Researcher: The target is a BLUF domain-containing protein from Hyphomicrobiales: MRFERQRFPLENFTPRRTDPQPTEDRVQSLTRLVYSSESRLVEENRTAELKRMLSTARRLNEDNGITGFLLATTGAFAQVLEGRKETVEETYGRIMLDPRHDNLNLLLDTPIGARIFDKWAMGFADADGTKAFIFGLYGVTPDNDLHRQPLDTVMDLASQFSADHIGK

The starting minibinder is: MSSREEEIIEILTETALALREILLVLKEEKRQLDAEIAAGPSEETREERRIVQAAIDIVKSTKSKIVNLLQ

This is the structural model for those sequences.
């Protein structure tokens, strides 16, 4: 889709030797928003709550043209959202009100030219079992959890797990 | 798992951690170059920034390959 061009429509009618307007490609203003937060999930229900969060996020993101990636540890979340500016901001507004986390830290909100996570309504990686080891290789540990990490750590880790479909 | 396999995994783990530290340094240098370009762009500073970005890309790719082996 890259080209960059702009403007106009078709229809147009018109008589005769009037110049018709060229067809314009629709250009969407894409935004990437990244935040981290502290988890309020309790151990007994954590797995079930994560499943519900993902199911809801995937459905809504498909409806709204949002793609992204969610990272979770026992104590924290970090999430990347990509889509139209107005839609991403609206989605983040709902996320800020979700009682399953708090102390949100906005790490990025910027226009972008292309999505990174375009195949995912919401990709997901939880730092459990063997994945906890991988999170540690990116500097995410119990003493320095996701909500204390800079943007670059979140993006690198999400990109690593997004590429898990190796060999395709 | 054999003692040799354990040794290889240790080396790969140490290497992945070292590459992370290298990335932190390179990304900080990139931030400084981005600030210099914003304050007063020059072709020399832009060329340095391109070189640093290329190094970042190589180190990230190498680290990702190592992490894949450790998964």
């Amino acid at each position: 889709m890259r080209f960059e061009r702009q403007r106009f429509p078709l229809e147009n009618f018109t008589p005769r030797r009037t110049d018709p307007q060229p067809t314009e490609d629709r250009v969407q203003s894409l935004t990437r928003l990244v935040y981290s937060s502290e988890s309020r999930l309790v151990e007994e229900n954590r797995t079930a709550e994560l499943k519900r969060m993902l199911s809801t996020a995937r459905r809504l993101n498909e409806d709204n043209g949002i793609t992204g990636f969610l990272l979770a540890t026992t104590g924290a979340f970090a999430q990347v959202l990509e889509g139209r500016k107005e839609t991403v901001e609206e989605t983040y507004g709902r996320i800020m009100l979700d009682p399953r986390h708090d102390n949100l830290n906005l790490l990025l909100d910027t226009p972008i030219g292309a999505r990174i996570f375009d195949k995912w309504a919401m990709g997901f990686a939880d730092a459990d079992g063997t994945k906890a080891f991988i999170f540690g290789l990116y500097g995410v540990t119990p003493d320095n959890d996701l909500h204390r990490q800079p943007l670059d750590t979140v993006m690198d880790l999400a990109s690593q797990f997004s590429a898990d479909h190796i060999g395709k | 798992m054999s003692s040799r396999e354990e040794e290889i995994i240790e080396i790969l783990t140490e290497t992945a951690l070292a590459l992370r530290e290298i990335l932190l340094v390179l990304k900080e240098e990139k931030r400084q170059l981005d600030a210099e370009i914003a304050a007063g762009p020059s072709e020399e500073t832009r060329e340095e920034r391109r070189i640093v970005q290329a190094a970042i890309d190589i180190v990230k790719s190498t680290k990702s390959k190592i992490v894949n082996l450790l998964q």

Modeller: All structures and binding effects here are computed, not measured, and may be mistaken.

Researcher: Binder Thr62, in helix 2, has no steady target contact. What happens to binding with T62V?

Modeller: Predicted binding increases, and this becomes the working design. Val62 makes no lasting contact either, so the contacts don't explain the gain.

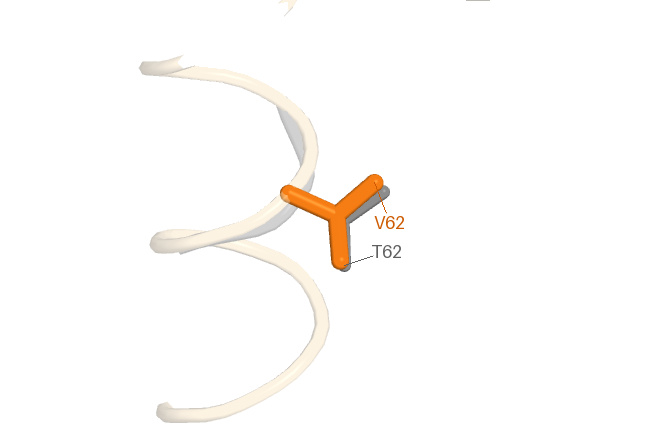
T62V, with the old side chain gray and the new orange; target residues, blue in other close-ups, are too distant to draw. Only one of the repeated predictions is pictured each time, with dashes for its possible hydrogen bonds; some don't hold up in repeat predictions, and the text doesn't count them.

Researcher: Lys63 in helix 2 hydrogen-bonds to the target's Leu137 backbone and rests against its Tyr138. Will K63L let the binder engage more strongly?

Modeller: No, less strongly, in the prediction, and no reliable pose emerges. Leucine offers greasy contact, but its side chain cannot donate that hydrogen bond, which may matter.

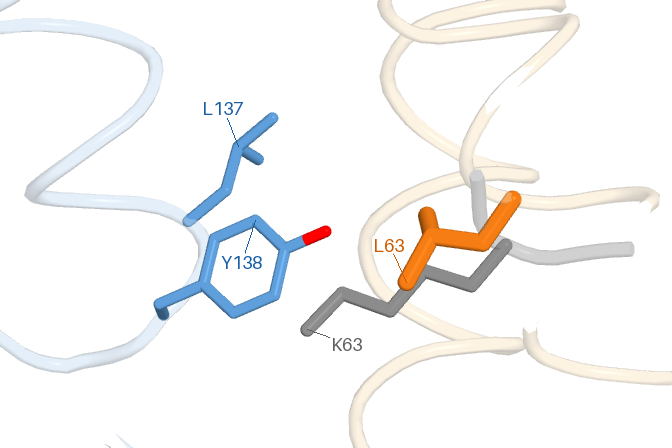
K63L beside target Leu137 and Tyr138.

Researcher: Binder Val67, in helix 2, nestles among target Ile134, Tyr138 and Gln160. Is V67N a gain, a loss or neutral?

Modeller: A large predicted loss, with the binder's placement uncertain. A polar amide probably suits this largely hydrophobic patch poorly.

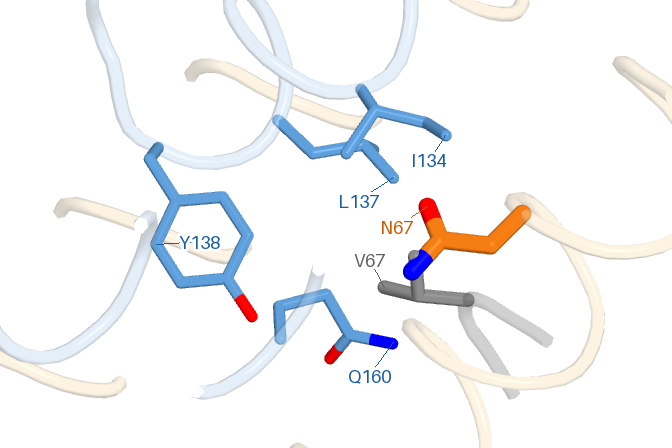
V67N among target Ile134, Leu137, Tyr138 and Gln160.

Researcher: Rate L17S+K60R+N68D. Binder Leu17, in helix 1, touches target Leu137; in helix 2, Lys60 forms a salt bridge with target Asp156, and Asn68 hydrogen-bonds to target Gln160.

Modeller: Most likely harmful, as modelled, with no dependable pose. Serine may sacrifice hydrophobic contact, and aspartate brings negative charge toward an acidic surface, but their effects aren't separated.

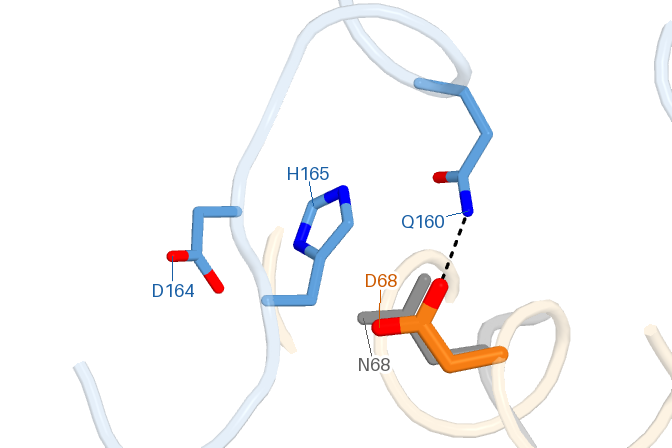
N68D near target Gln160, Asp164 and His165.

Researcher: Binder Arg20, in helix 1, lies against target Tyr138 and Gly139 and hydrogen-bonds to the former's backbone. What does R20L do to binding?

Modeller: Predicted binding stays put, so the change isn't kept. Leu20 still touches Tyr138, but the hydrogen bond goes, as does binder Lys27's contact with target Asp152. Hydrophobic packing may compensate.

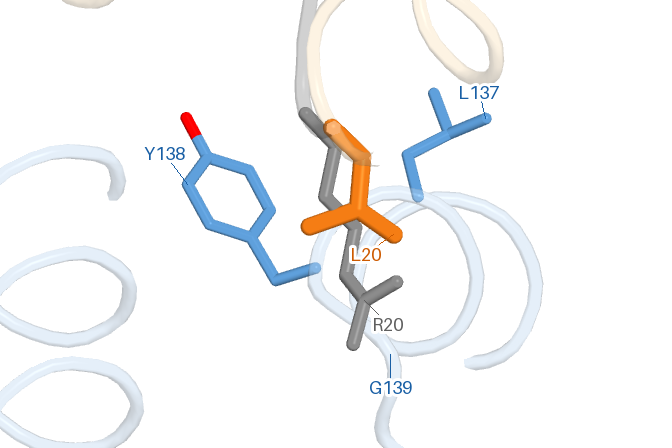
R20L beside target Leu137, Tyr138 and Gly139.

Researcher: Will A16E+K63L+V67A strengthen engagement? Binder Ala16, in helix 1, touches target Leu137, Lys63 bonds to that residue's backbone, and Val67 meets target Ile134, Tyr138 and Gln160.

Modeller: No, far weaker binding is predicted, without a settled pose. K63L already hurts alone; a charge beside leucine and a smaller side chain at 67 may add to that.

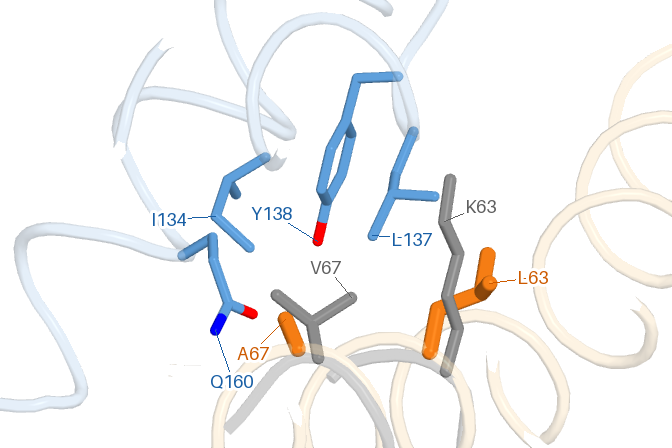
V67A and K63L overlaid on the earlier pose, with target Ile134, Leu137, Tyr138 and Gln160.

Researcher: Label K60A+K63W+S64T as gain, loss or neutral. These helix 2 residues make polar contacts with target Asp156, the Leu137 backbone and Gln160, respectively.

Modeller: A predicted loss, with no trustworthy pose. Removing both lysines plausibly costs a salt bridge and a backbone hydrogen bond, though no change is isolated.

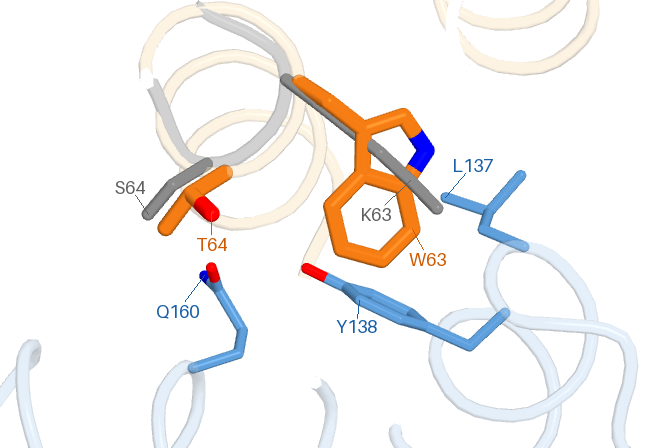
K63W and S64T overlaid on the earlier pose, with target Leu137, Tyr138 and Gln160.

Researcher: Binder Leu70, at the end of helix 2, leans on target Phe133. How do you rate L70A?

Modeller: Probably harmful, by the prediction, and the pose is unresolved. Alanine may be too short to cover the aromatic ring.

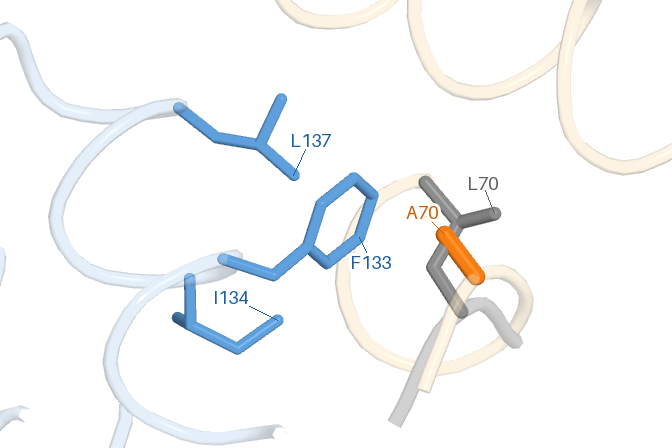
L70A beside target Phe133, Ile134 and Leu137.

Researcher: Binder Ala16, Leu70 and the terminal Gln71 touch target Leu137, Phe133 and Ile134, respectively. What happens with A16L+L70V+Q71N?

Modeller: Predicted binding decreases sharply, leaving no clear pose. Leucine might crowd position 16 while the two shorter side chains lose reach.

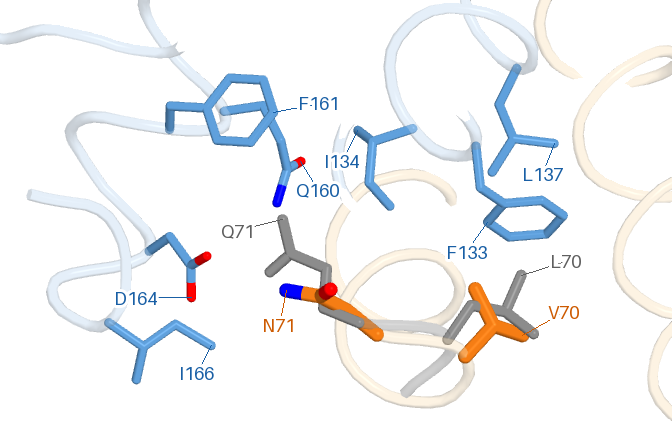
Q71N and L70V near target Phe133, Ile134, Gln160 and Asp164.

Researcher: Binder Thr13, in helix 1, contacts target Phe133, Leu17 contacts target Leu137, and Lys60 pairs with target Asp156. Will T13S+L17I+K60I bind more strongly?

Modeller: No, far less strongly as modelled, with uncertain placement. Altered packing and a missing salt bridge could both contribute.

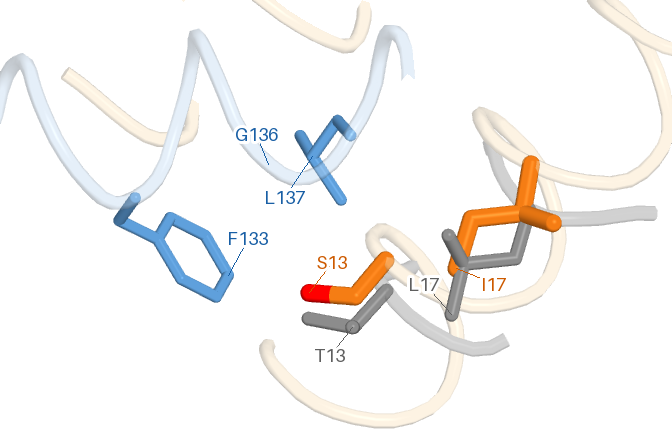
T13S and L17I beside target Phe133, Gly136 and Leu137.

Researcher: Is L70V alone, at the leucine touching target Phe133, a gain, a loss or neutral?

Modeller: A computed loss, without a reliable pose. Like alanine, valine is nonpolar but shorter than leucine, which suggests that reach matters.

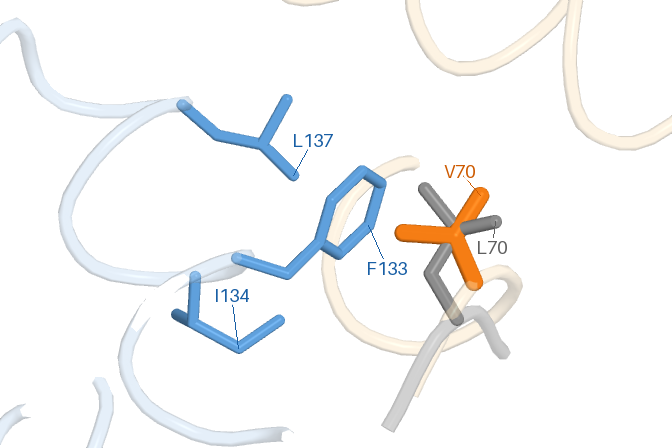
L70V beside target Phe133, Ile134 and Leu137.

Researcher: Rate K63I, at the lysine that meets the target's Leu137 backbone and Tyr138.

Modeller: Most likely very harmful, according to a prediction that finds no firm pose. Isoleucine lacks the donor group, and its branching near the backbone suits a helix less than leucine's shape does.

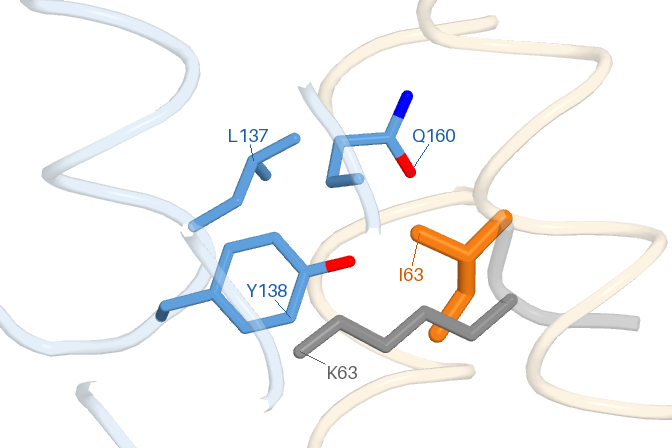
K63I near target Leu137, Tyr138 and Gln160.

Researcher: What happens if K63V replaces that same lysine beside target Leu137 and Tyr138?

Modeller: Predicted binding falls steeply, again with no dependable pose. Valine shares isoleucine's branching and missing donor, which may explain why both fare worse than leucine.

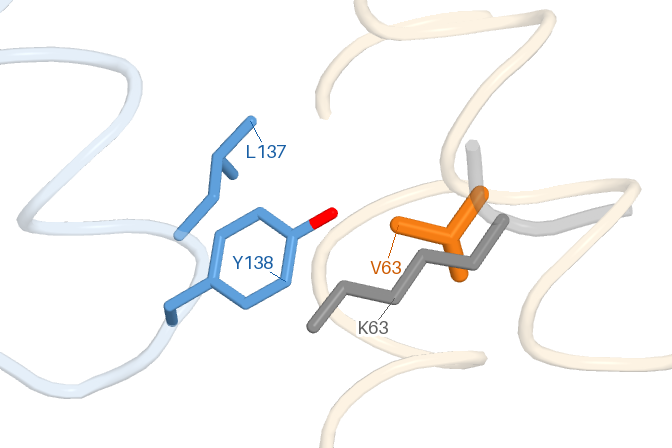
K63V beside target Leu137 and Tyr138.

Researcher: Will L70R, replacing the leucine against target Phe133, give stronger engagement?

Modeller: No, much weaker binding is expected, and the placement is unclear. Arginine has length, but its charge probably fits this greasy surface badly.

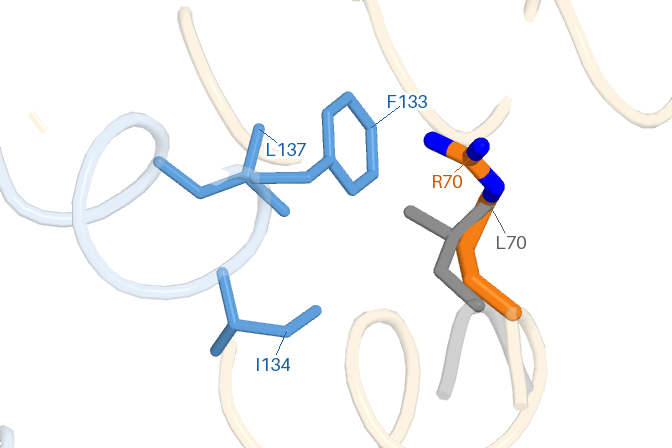
L70R overlaid on the earlier pose, with target Phe133, Ile134 and Leu137.

Researcher: Binder Arg20 and Val67 both touch target Tyr138, while Val67 and Gln71 touch target Ile134. Is R20Q+V67W+Q71A a gain, a loss or neutral?

Modeller: A large predicted loss, with no settled pose. Tryptophan may overfill valine's space, although this candidate cannot single it out.

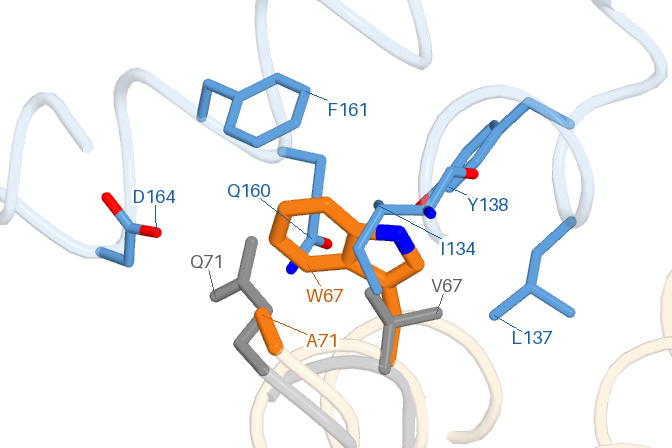
V67W and Q71A overlaid on the earlier pose, near target Ile134, Tyr138, Gln160 and Asp164.

Researcher: Binder Lys27, in helix 1, touches target Asp152 and forms a salt bridge with target Asp156. Rate K27Y.

Modeller: Most likely very beneficial, as predicted, and it joins T62V in the working design. Tyr27 lies against Asp152 and hydrogen-bonds to Asp156, while binder Arg31 recovers the salt bridge to Asp152 seen in the starting design. The rigid ring may give broader packing while its hydroxyl preserves a polar link.

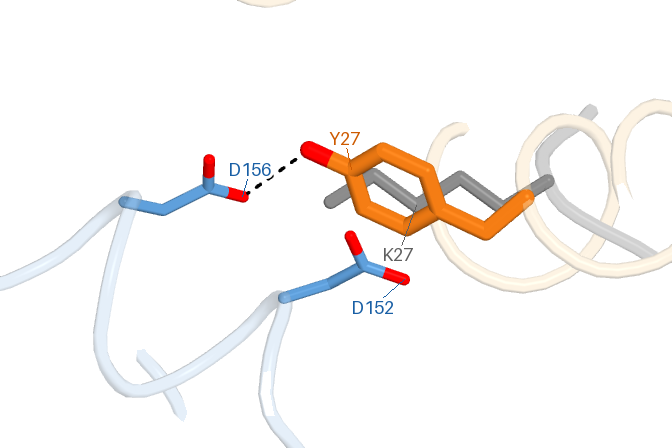
K27Y beside target Asp152 and Asp156.

Researcher: Binder Leu17 touches target Leu137, and binder Arg20 and Val67 meet target Tyr138. What happens with L17M+R20Y+V67N?

Modeller: Predicted binding decreases greatly, and the binder shifts. Its Tyr20 now meets target Glu89, Tyr92, Gly93 and Met96, while Met17 only grazes target Glu89 and Asn67 brushes target Leu97. Binder Ala16, Lys63 and Ser64 lose their links to target Leu137 or Gln160. V67N, very damaging alone, could account for much of this.

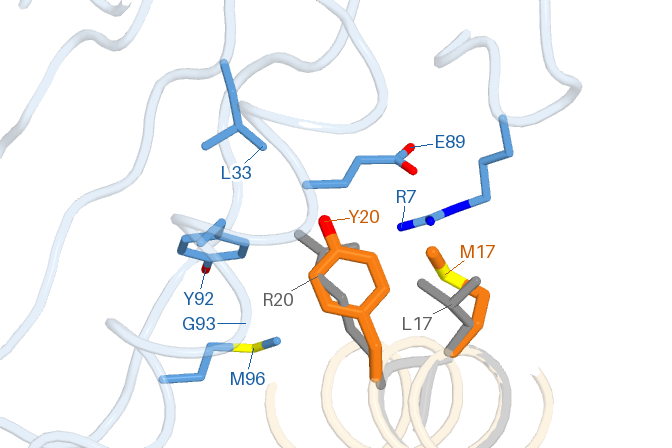
R20Y and L17M near target Glu89, Tyr92, Gly93 and Met96, with the earlier binder overlaid on this candidate's pose.

Researcher: Rate R20Q+K30R+S61E. Binder Arg20 contacts target Tyr138 and Gly139; Lys30 in helix 1 and Ser61 in helix 2 have no steady target partner.

Modeller: Probably beneficial, as modelled, and all three enter the working design. Gln20 keeps the packing and backbone hydrogen bond with Tyr138. Arg30 forms a salt bridge with target Asp152 as binder Arg31 loses its own, and Glu61 makes no lasting contact. The new bridge may be better placed, but no single change can take the credit.

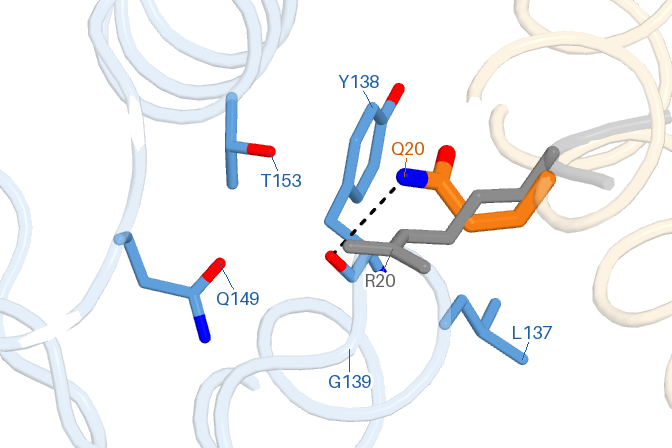
R20Q near target Leu137, Tyr138, Gly139 and Thr153.

Researcher: Gln20 rests against target Tyr138 and bonds to its backbone. Is Q20Y a gain, a loss or neutral?

Modeller: A predicted loss, so glutamine stays. Tyr20 still touches Tyr138 but hydrogen-bonds to target Thr153 instead, and binder Val67 gains contact with target Leu137. Leucine gives up the backbone bond without apparent cost, so tyrosine's bulk may be the trouble.

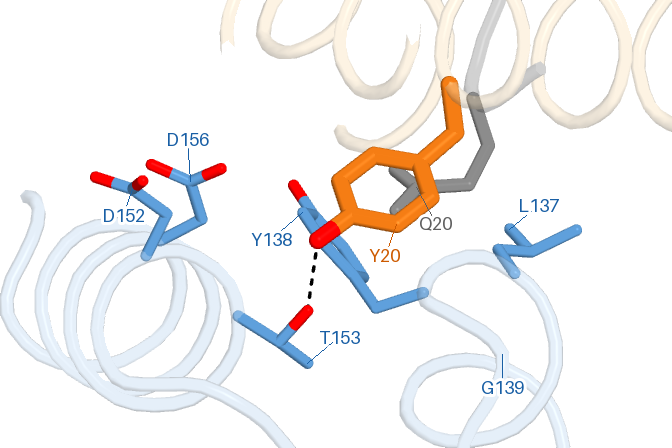
Q20Y near target Tyr138, Gly139, Thr153 and Asp156.

Researcher: Which design is best overall?

Modeller: T62V+K27Y+R20Q+K30R+S61E is predicted to bind far better than the start. Its confidently modelled interface also includes a hydrogen bond from binder Gln71 to target Asp164. The sequence is: MSSREEEIIEILTETALALQEILLVLYEERRQLDAEIAAGPSEETREERRIVQAAIDIVKEVKSKIVNLLQ

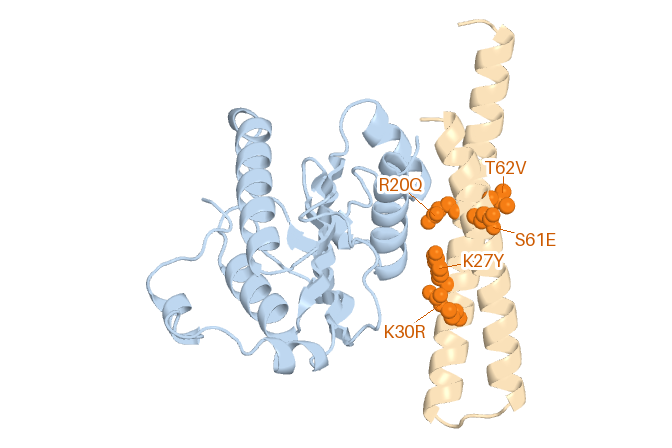
The final complex, with the target pale blue, the binder pale orange and side chains that differ from the start as orange spheres.

Researcher: What does this target want from a binder?

Modeller: The predictions favor closely fitted packing over target Phe133, Ile134, Leu137 and Tyr138, with a compact hydrophobic valine at binder position 67 and a longer leucine at 70. Binder Thr13, Ala16 and Leu17 also cover this patch, though none is changed alone. Lysine at 63 and glutamine at 20 donate hydrogen bonds to the target's backbone, with 63 appearing the less forgiving.

Facing the target's acidic Asp152 and Asp156, they favor tyrosine at 27, accompanied by positive charges at 30 and 60, while the binder's polar Ser64 and Asn68 meet target Gln160. Valine at 62 helps without steady contact. They disfavor aliphatic replacements at 63, a polar amide at 67, shorter or positively charged side chains at 70, and tyrosine at 20.